Our target is the DNA-binding protein HU-beta from Treponema, a member of a family that helps compact bacterial chromosomes. The site spans its helices and neighboring strands, with exposed hydrophobic side chains bordered by charged ones. We start from a three-helix minibinder of 78 residues. Every structure and binding effect here is computed, not measured.

Target sequence: MTKHELVAEMSKELGITQKKCGETLNVLLEEIVRTLEIGGKFVQPGFGTFKTAEVKERTGRNPANGKMMLYPQKRKLRFKASDILKDEINE

Starting binder: MSEREEAIALGLALLIYIAAKKSGDMPEEIRERLREIFEEPSPAEAVELAEELMEEYGKKYEDFIEDAAEELVEEELS

Predicted starting complex, target first:
Amino acid sequence: MTKHELVAEMSKELGITQKKCGETLNVLLEEIVRTLEIGGKFVQPGFGTFKTAEVKERTGRNPANGKMMLYPQKRKLRFKASDILKDEINE
Amino acid sequence: MSEREEAIALGLALLIYIAAKKSGDMPEEIRERLREIFEEPSPAEAVELAEELMEEYGKKYEDFIEDAAEELVEEELS
């Protein structure tokens, strides 16, 4: 799903302009990208963590057509959701 | 709270909302809260909503959020 498609869908679902949706997403994306480019982790307390991981070059069978494919090395985004929003000490 | 913190929280809430809405799990009340915050910005309400959505749906849609964010980030890095 492209950013344009996501923005259009959000606008349709929420009844807000695509401009507002896009501006909001841009702030989030810019912050995530900036943090990851310097090798850090983007941590939002109570929400979760974004980080990068390197995925090594590999070959694998494409499950959609069964053909062997070469998957080049790339950086992949990882996301881990937070467990407890009120911290782990439990109220 | 800053305007930037609000936008980050809203962006995160939007990602979860779309993931849950596509699978039919999202209550109408959450849609209305998101709509209200976009019209009358409130950093505290945006953060509270994002935290509530993460508590309720974050683990269930963790993979969807990862995939959506990865696609969006790859587009920005190009």

## Round 1: A50->V

Carrying A50->V, the binder is predicted to bind far better than the running best, which so far is the starting design. Alanine in the binder's third helix only grazes target F47, whereas valine rests against the ring, and binder I65 now reaches it too. Fuller burial of that aromatic side chain probably explains the gain. We keep the valine.

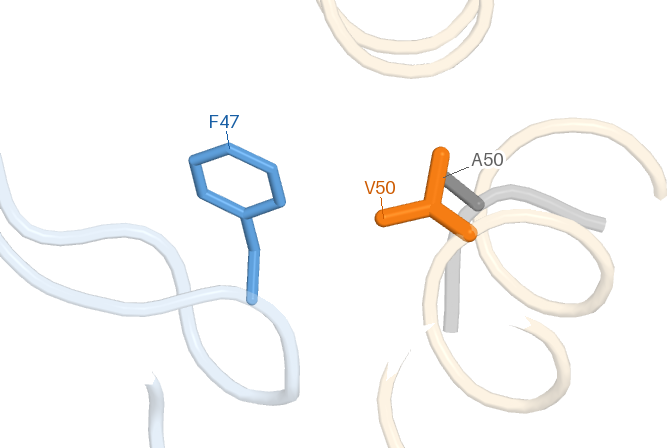
A50->V beside target F47, with the old side chain in gray, the new one in orange and target residues in blue. These views use one predicted model apiece and draw its polar contacts as dashes; the text goes by what most predictions agree on, which may be fewer bonds.

## Round 2: A69->W

Carrying A69->W, the binder is severely impaired in predicted binding. The alanine, also in the third helix, lies against target F50. With tryptophan there is no reliable bound arrangement to inspect, but the likely problem is too much bulk where the helix sits close to the target. Alanine stays.

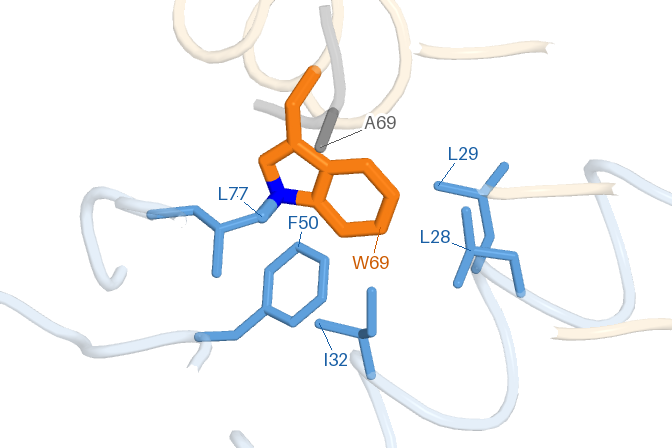
A69->W with target L28, L29, I32, F50 and L77.

## Round 3: E39->R + E76->F

With E39->R + E76->F, the predicted affinity for the target rises. Binder position 39, in the second helix, makes no lasting contact either way. Near the end of the third helix, position 76 trades a salt bridge to target K3 for contact with L29, E30 and V33. Covering that partly hydrophobic patch is the plausible benefit, although neither substitution is tried alone. Both join the running best.

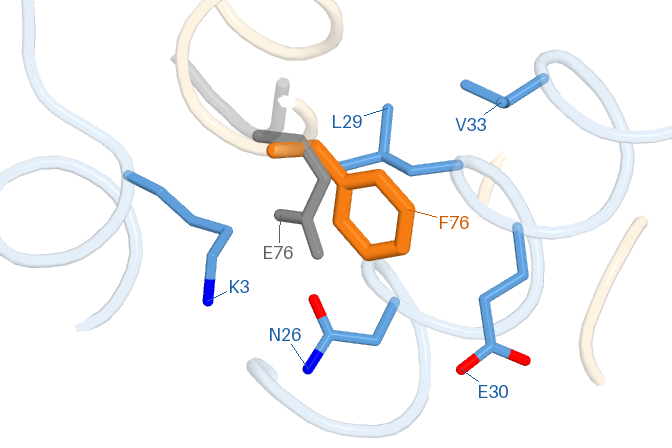
E76->F with target K3, N26, L29, E30 and V33.

## Round 4: A7->L

The computed outcome of A7->L is a large loss in engagement of the target. This position in the binder's first helix touches target V27 both before and after, so the contacts don't explain the drop. The running best stands.

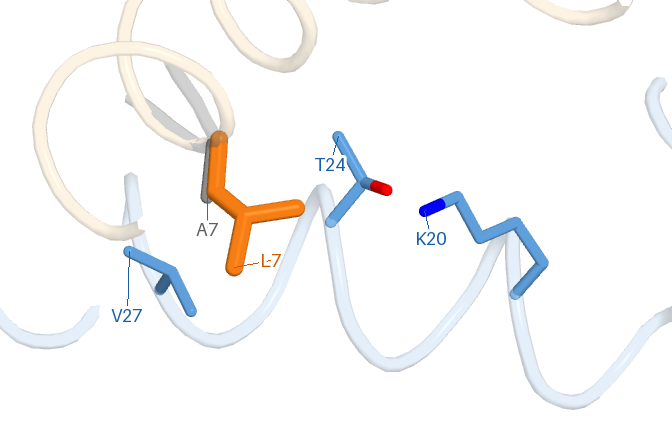
A7->L with target K20, T24 and V27.

## Round 5: L72->T

Here's what L72->T does to this binder: it lowers the predicted affinity. Leucine reaches from the third helix to target K3 and L29, while the shorter, more polar threonine retains only L29. Binder I65 also loses target F50. Leucine's length and shape seem to suit this spot, and we keep it.

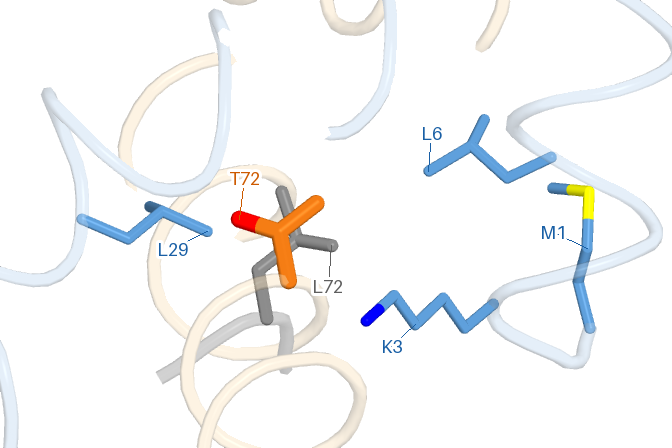
L72->T with target M1, K3, L6 and L29.

## Round 6: A7->L + A9->D + L77->V

Carrying A7->L + A9->D + L77->V, the binder is expected to bind better than the running best. Binder position 7 still meets target V27, and position 77 still meets V33. The new feature is a hydrogen bond to target Q44 from binder D9, where alanine had no steady partner.

That bond may help, but we can't separate the effects. Notice that A7->L did badly alone, so its cost evidently depends on its company. All three substitutions go forward.

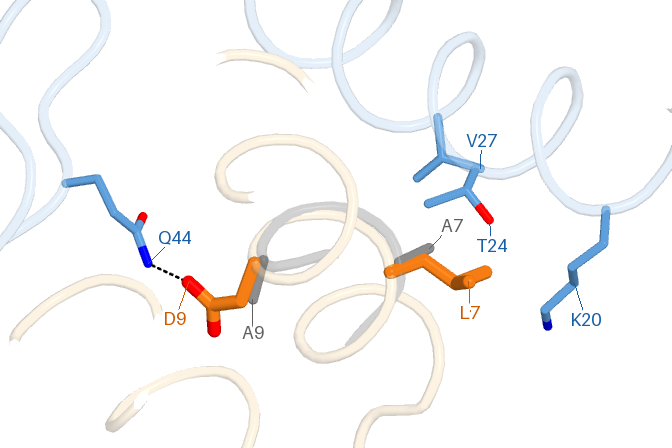
A7->L and A9->D with target K20, T24, V27 and Q44.

## Round 7: E70->V

Carrying E70->V, the binder is essentially unchanged in predicted binding. Glutamate lies along target strand residues K76 and L77, and valine touches only L77. A hydrophobic side chain apparently offers no net advantage here, so glutamate remains.

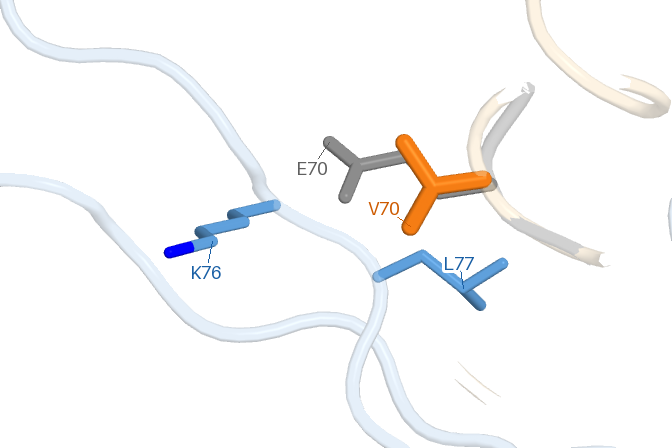
E70->V with target K76 and L77.

## Round 8: L72->R + F76->S

With L72->R + F76->S, the modelled affinity falls sharply. Arginine keeps target L29 but loses K3, whose positive charge it shares. Serine gives up the whole patch of target L29, E30 and V33. Stripping hydrophobic bulk from this end of the binder probably costs it, though the share of each substitution is unknown. Neither is kept.

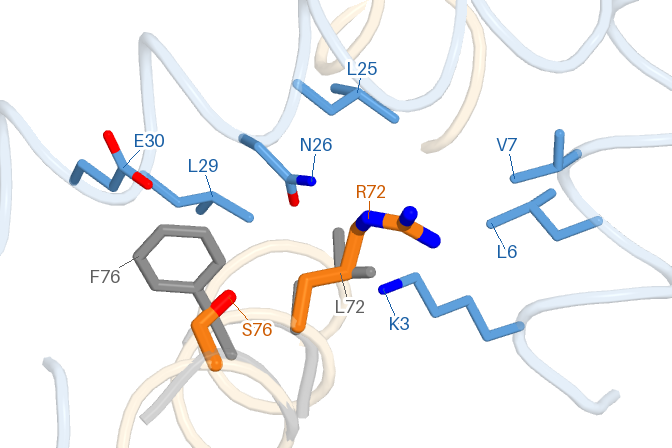
L72->R and F76->S with target K3, L6, V7, L25, N26, L29 and E30.

## Round 9: R31->K

For R31->K, the predicted outcome is no real change. Arginine in the binder's second helix only brushes target E13 and L14. Lysine forms a salt bridge with E13 and leans on L14, but binder Y17 and K21 lose their bonds to E13. The exchanges may simply cancel, and we stay with arginine.

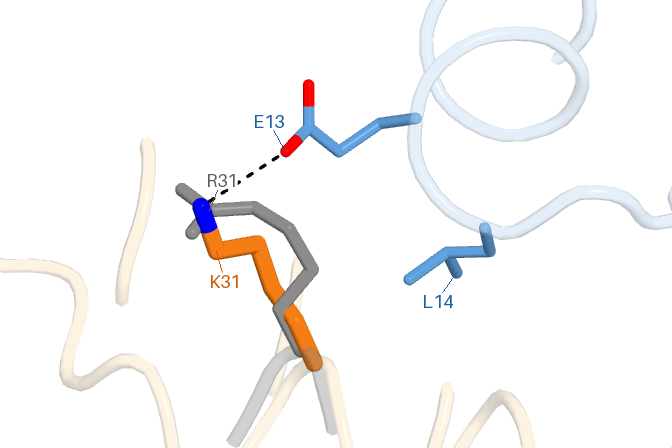
R31->K with target E13 and L14.

## Round 10: E66->D + E70->D + E75->D

Here's what E66->D + E70->D + E75->D does: it reduces the computed affinity. Each third-helix side chain keeps its charge but gets shorter. Binder D66 preserves its contacts with target R78 and F79. D70 gains a hydrogen bond to the backbone of target L77 but loses K76, and D75 loses the hydrogen bond to the backbone of target K3.

Shorter reach could be responsible, as could aspartate's weaker preference for helices. The glutamates stay.

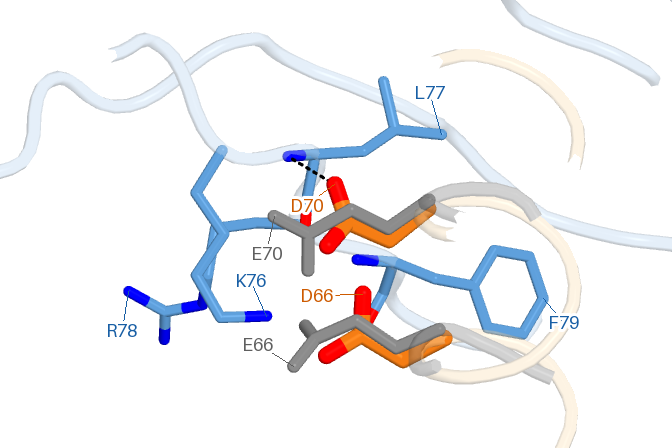
E66->D and E70->D with target K76, L77, R78 and F79.

## Round 11: L12->F + V50->A + K59->E

Carrying L12->F + V50->A + K59->E, the binder is predicted to bind far worse than the running best. At binder position 12, phenylalanine adds target F50 and F79 to leucine's partners, L28, F42, Q44 and F47. Binder E59 removes a like-charge encounter with target K80.

However, binder A50 scarcely reaches target F47, and binder L15 and I16 lose their aromatic partners. Undoing round 1 probably contributes, and the larger ring may crowd its neighbors. We discard the set.

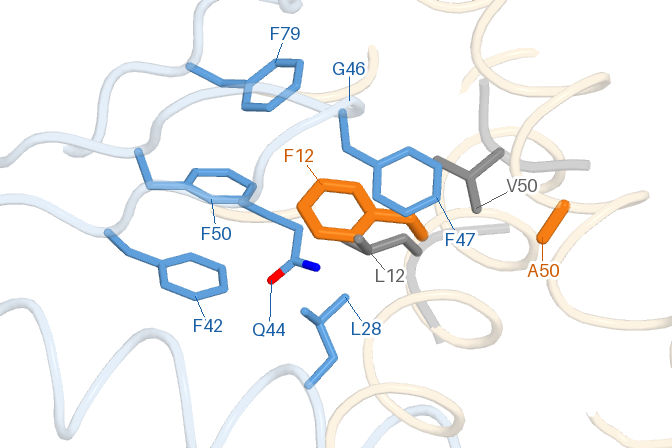
L12->F and V50->A with target L28, F42, Q44, G46, F47, F50 and F79.

## Round 12: I8->F + L34->M + L72->I

Carrying I8->F + L34->M + L72->I, the binder is greatly impaired in modelled binding. Binder F8 extends beyond target E31 to L28, F42 and Q44, while binder D9 loses its bond to Q44 and binder L12 loses F42. The ring may be displacing useful neighbors.

Methionine keeps position 34's contact with target L14, and isoleucine at 72 swaps target K3 for L6. We can't single out a cause, and none is retained.

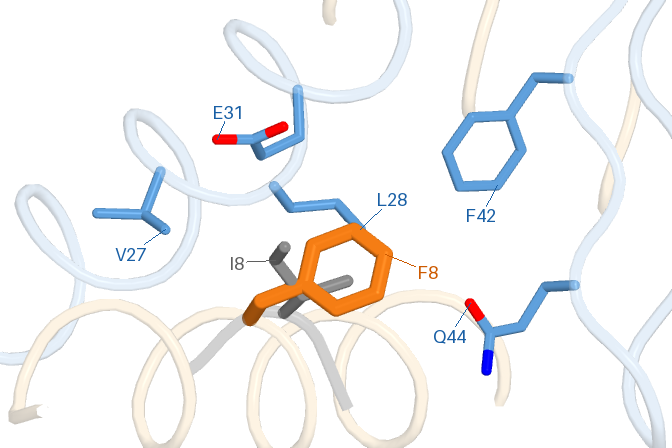
I8->F with target V27, L28, E31, F42 and Q44.

## Round 13: K21->R

With K21->R, the expected affinity stays about where it was. Either side chain forms salt bridges from the binder's first helix to target E9 and E13, which suggests that the positive charge is what counts. Lysine remains.

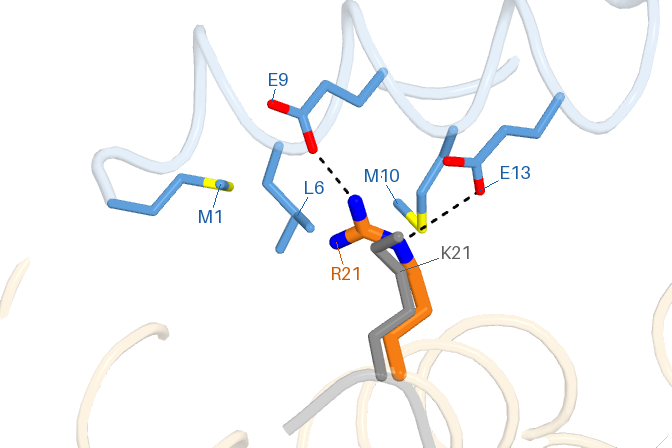
K21->R with target M1, L6, E9, M10 and E13.

## Round 14: Y17->T + E51->N

The predicted outcome of Y17->T + E51->N is a loss in binding. The binder's tyrosine covers target M10, E13 and L14 and hydrogen-bonds to E13, whereas threonine reaches only M10. Binder position 51 merely skims the target in either form. Losing the ring is the likelier cause, though it isn't isolated. We keep neither.

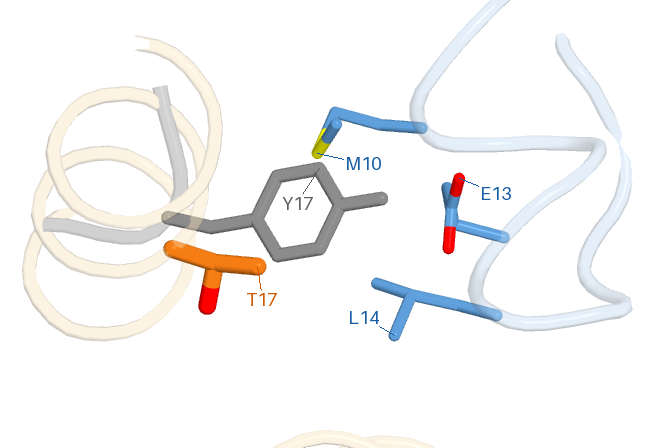
Y17->T with target M10, E13 and L14.

## Round 15: E62->A + E74->Q

Here's what E62->A + E74->Q does: it leaves the predicted affinity much the same. Alanine still touches target F79 but gives up A81, including a hydrogen bond to its backbone. Binder position 74 has no steady partner either way. That bond appears dispensable here, but the running best is unchanged.

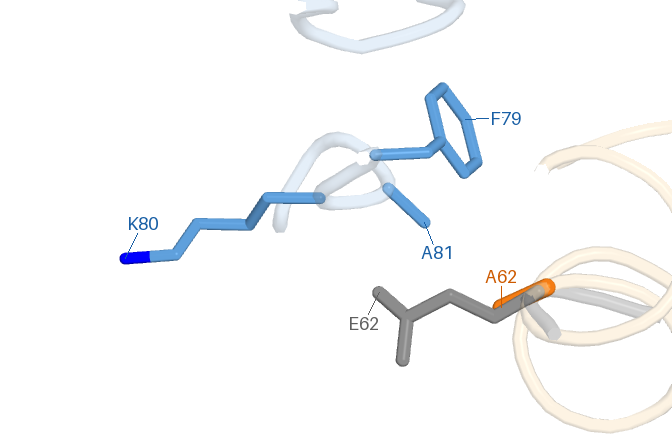
E62->A with target F79, K80 and A81.

## Round 16: E51->S + I65->V

Carrying E51->S + I65->V, the binder is expected to bind much worse than the running best. Binder position 51 stays marginal, and valine at 65 keeps isoleucine's partners, target F47, F50 and F79. Binder L12 loses target F42. The smaller valine may fill the aromatic cluster less well, but the contacts hardly account for so large a drop. Both are dropped.

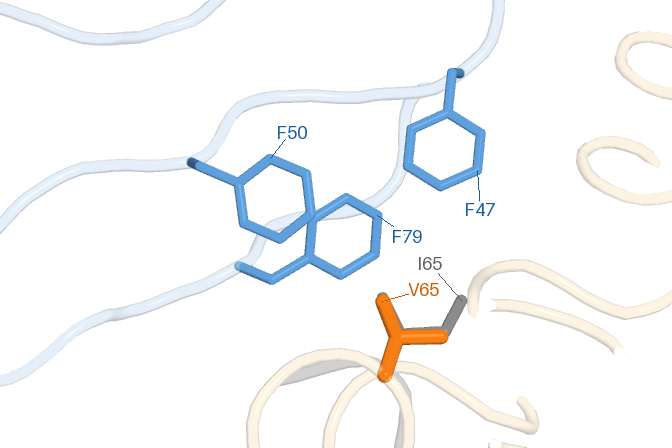
I65->V with target F47, F50 and F79.

## What this target wants

The best design overall comes from round 6 and carries A7->L + A9->D + E39->R + A50->V + E76->F + L77->V. It is predicted to bind far better than the start, with a confidently modelled interface.

Final binder: MSEREELIDLGLALLIYIAAKKSGDMPEEIRERLREIFREPSPAEAVELVEELMEEYGKKYEDFIEDAAEELVEEFVS

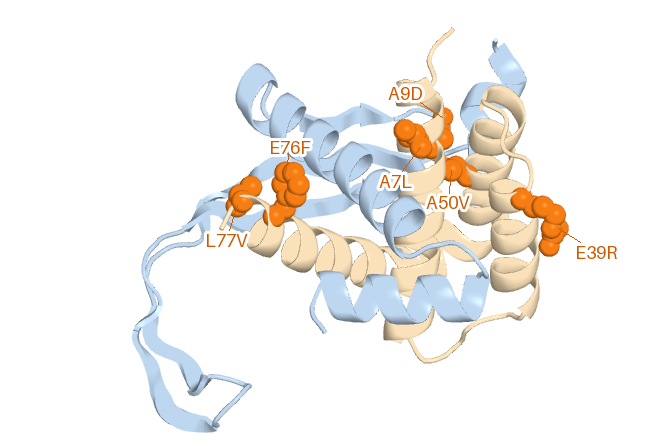
The final complex, with the target in pale blue, the binder in pale orange and side chains that differ from the start as orange spheres.

The predictions favor well-fitted hydrophobic side chains around target F47, F50 and F79. Valine at binder position 50 is the clearest case, alongside L12, M54, I65 and a small residue at 69. Around target L29 and V33, they favor binder L72 and, less directly, F76.

At the polar edges, the favored design has binder Y17 over target M10, E13 and L14, a positive charge at 21 facing target E9 and E13, and binder D9 beside target Q44. It also keeps glutamate over aspartate at binder positions 66, 70 and 75, taken as a group.

The predictions argue against tryptophan at binder position 69, replacing L72, and introducing leucine at 7 on its own. Designs with phenylalanine at 8 or 12, or smaller residues at 17 or 65, also fare worse, though always alongside other substitutions. Touching more of this target is no guarantee of better predicted binding, so check what each new side chain costs its neighbors.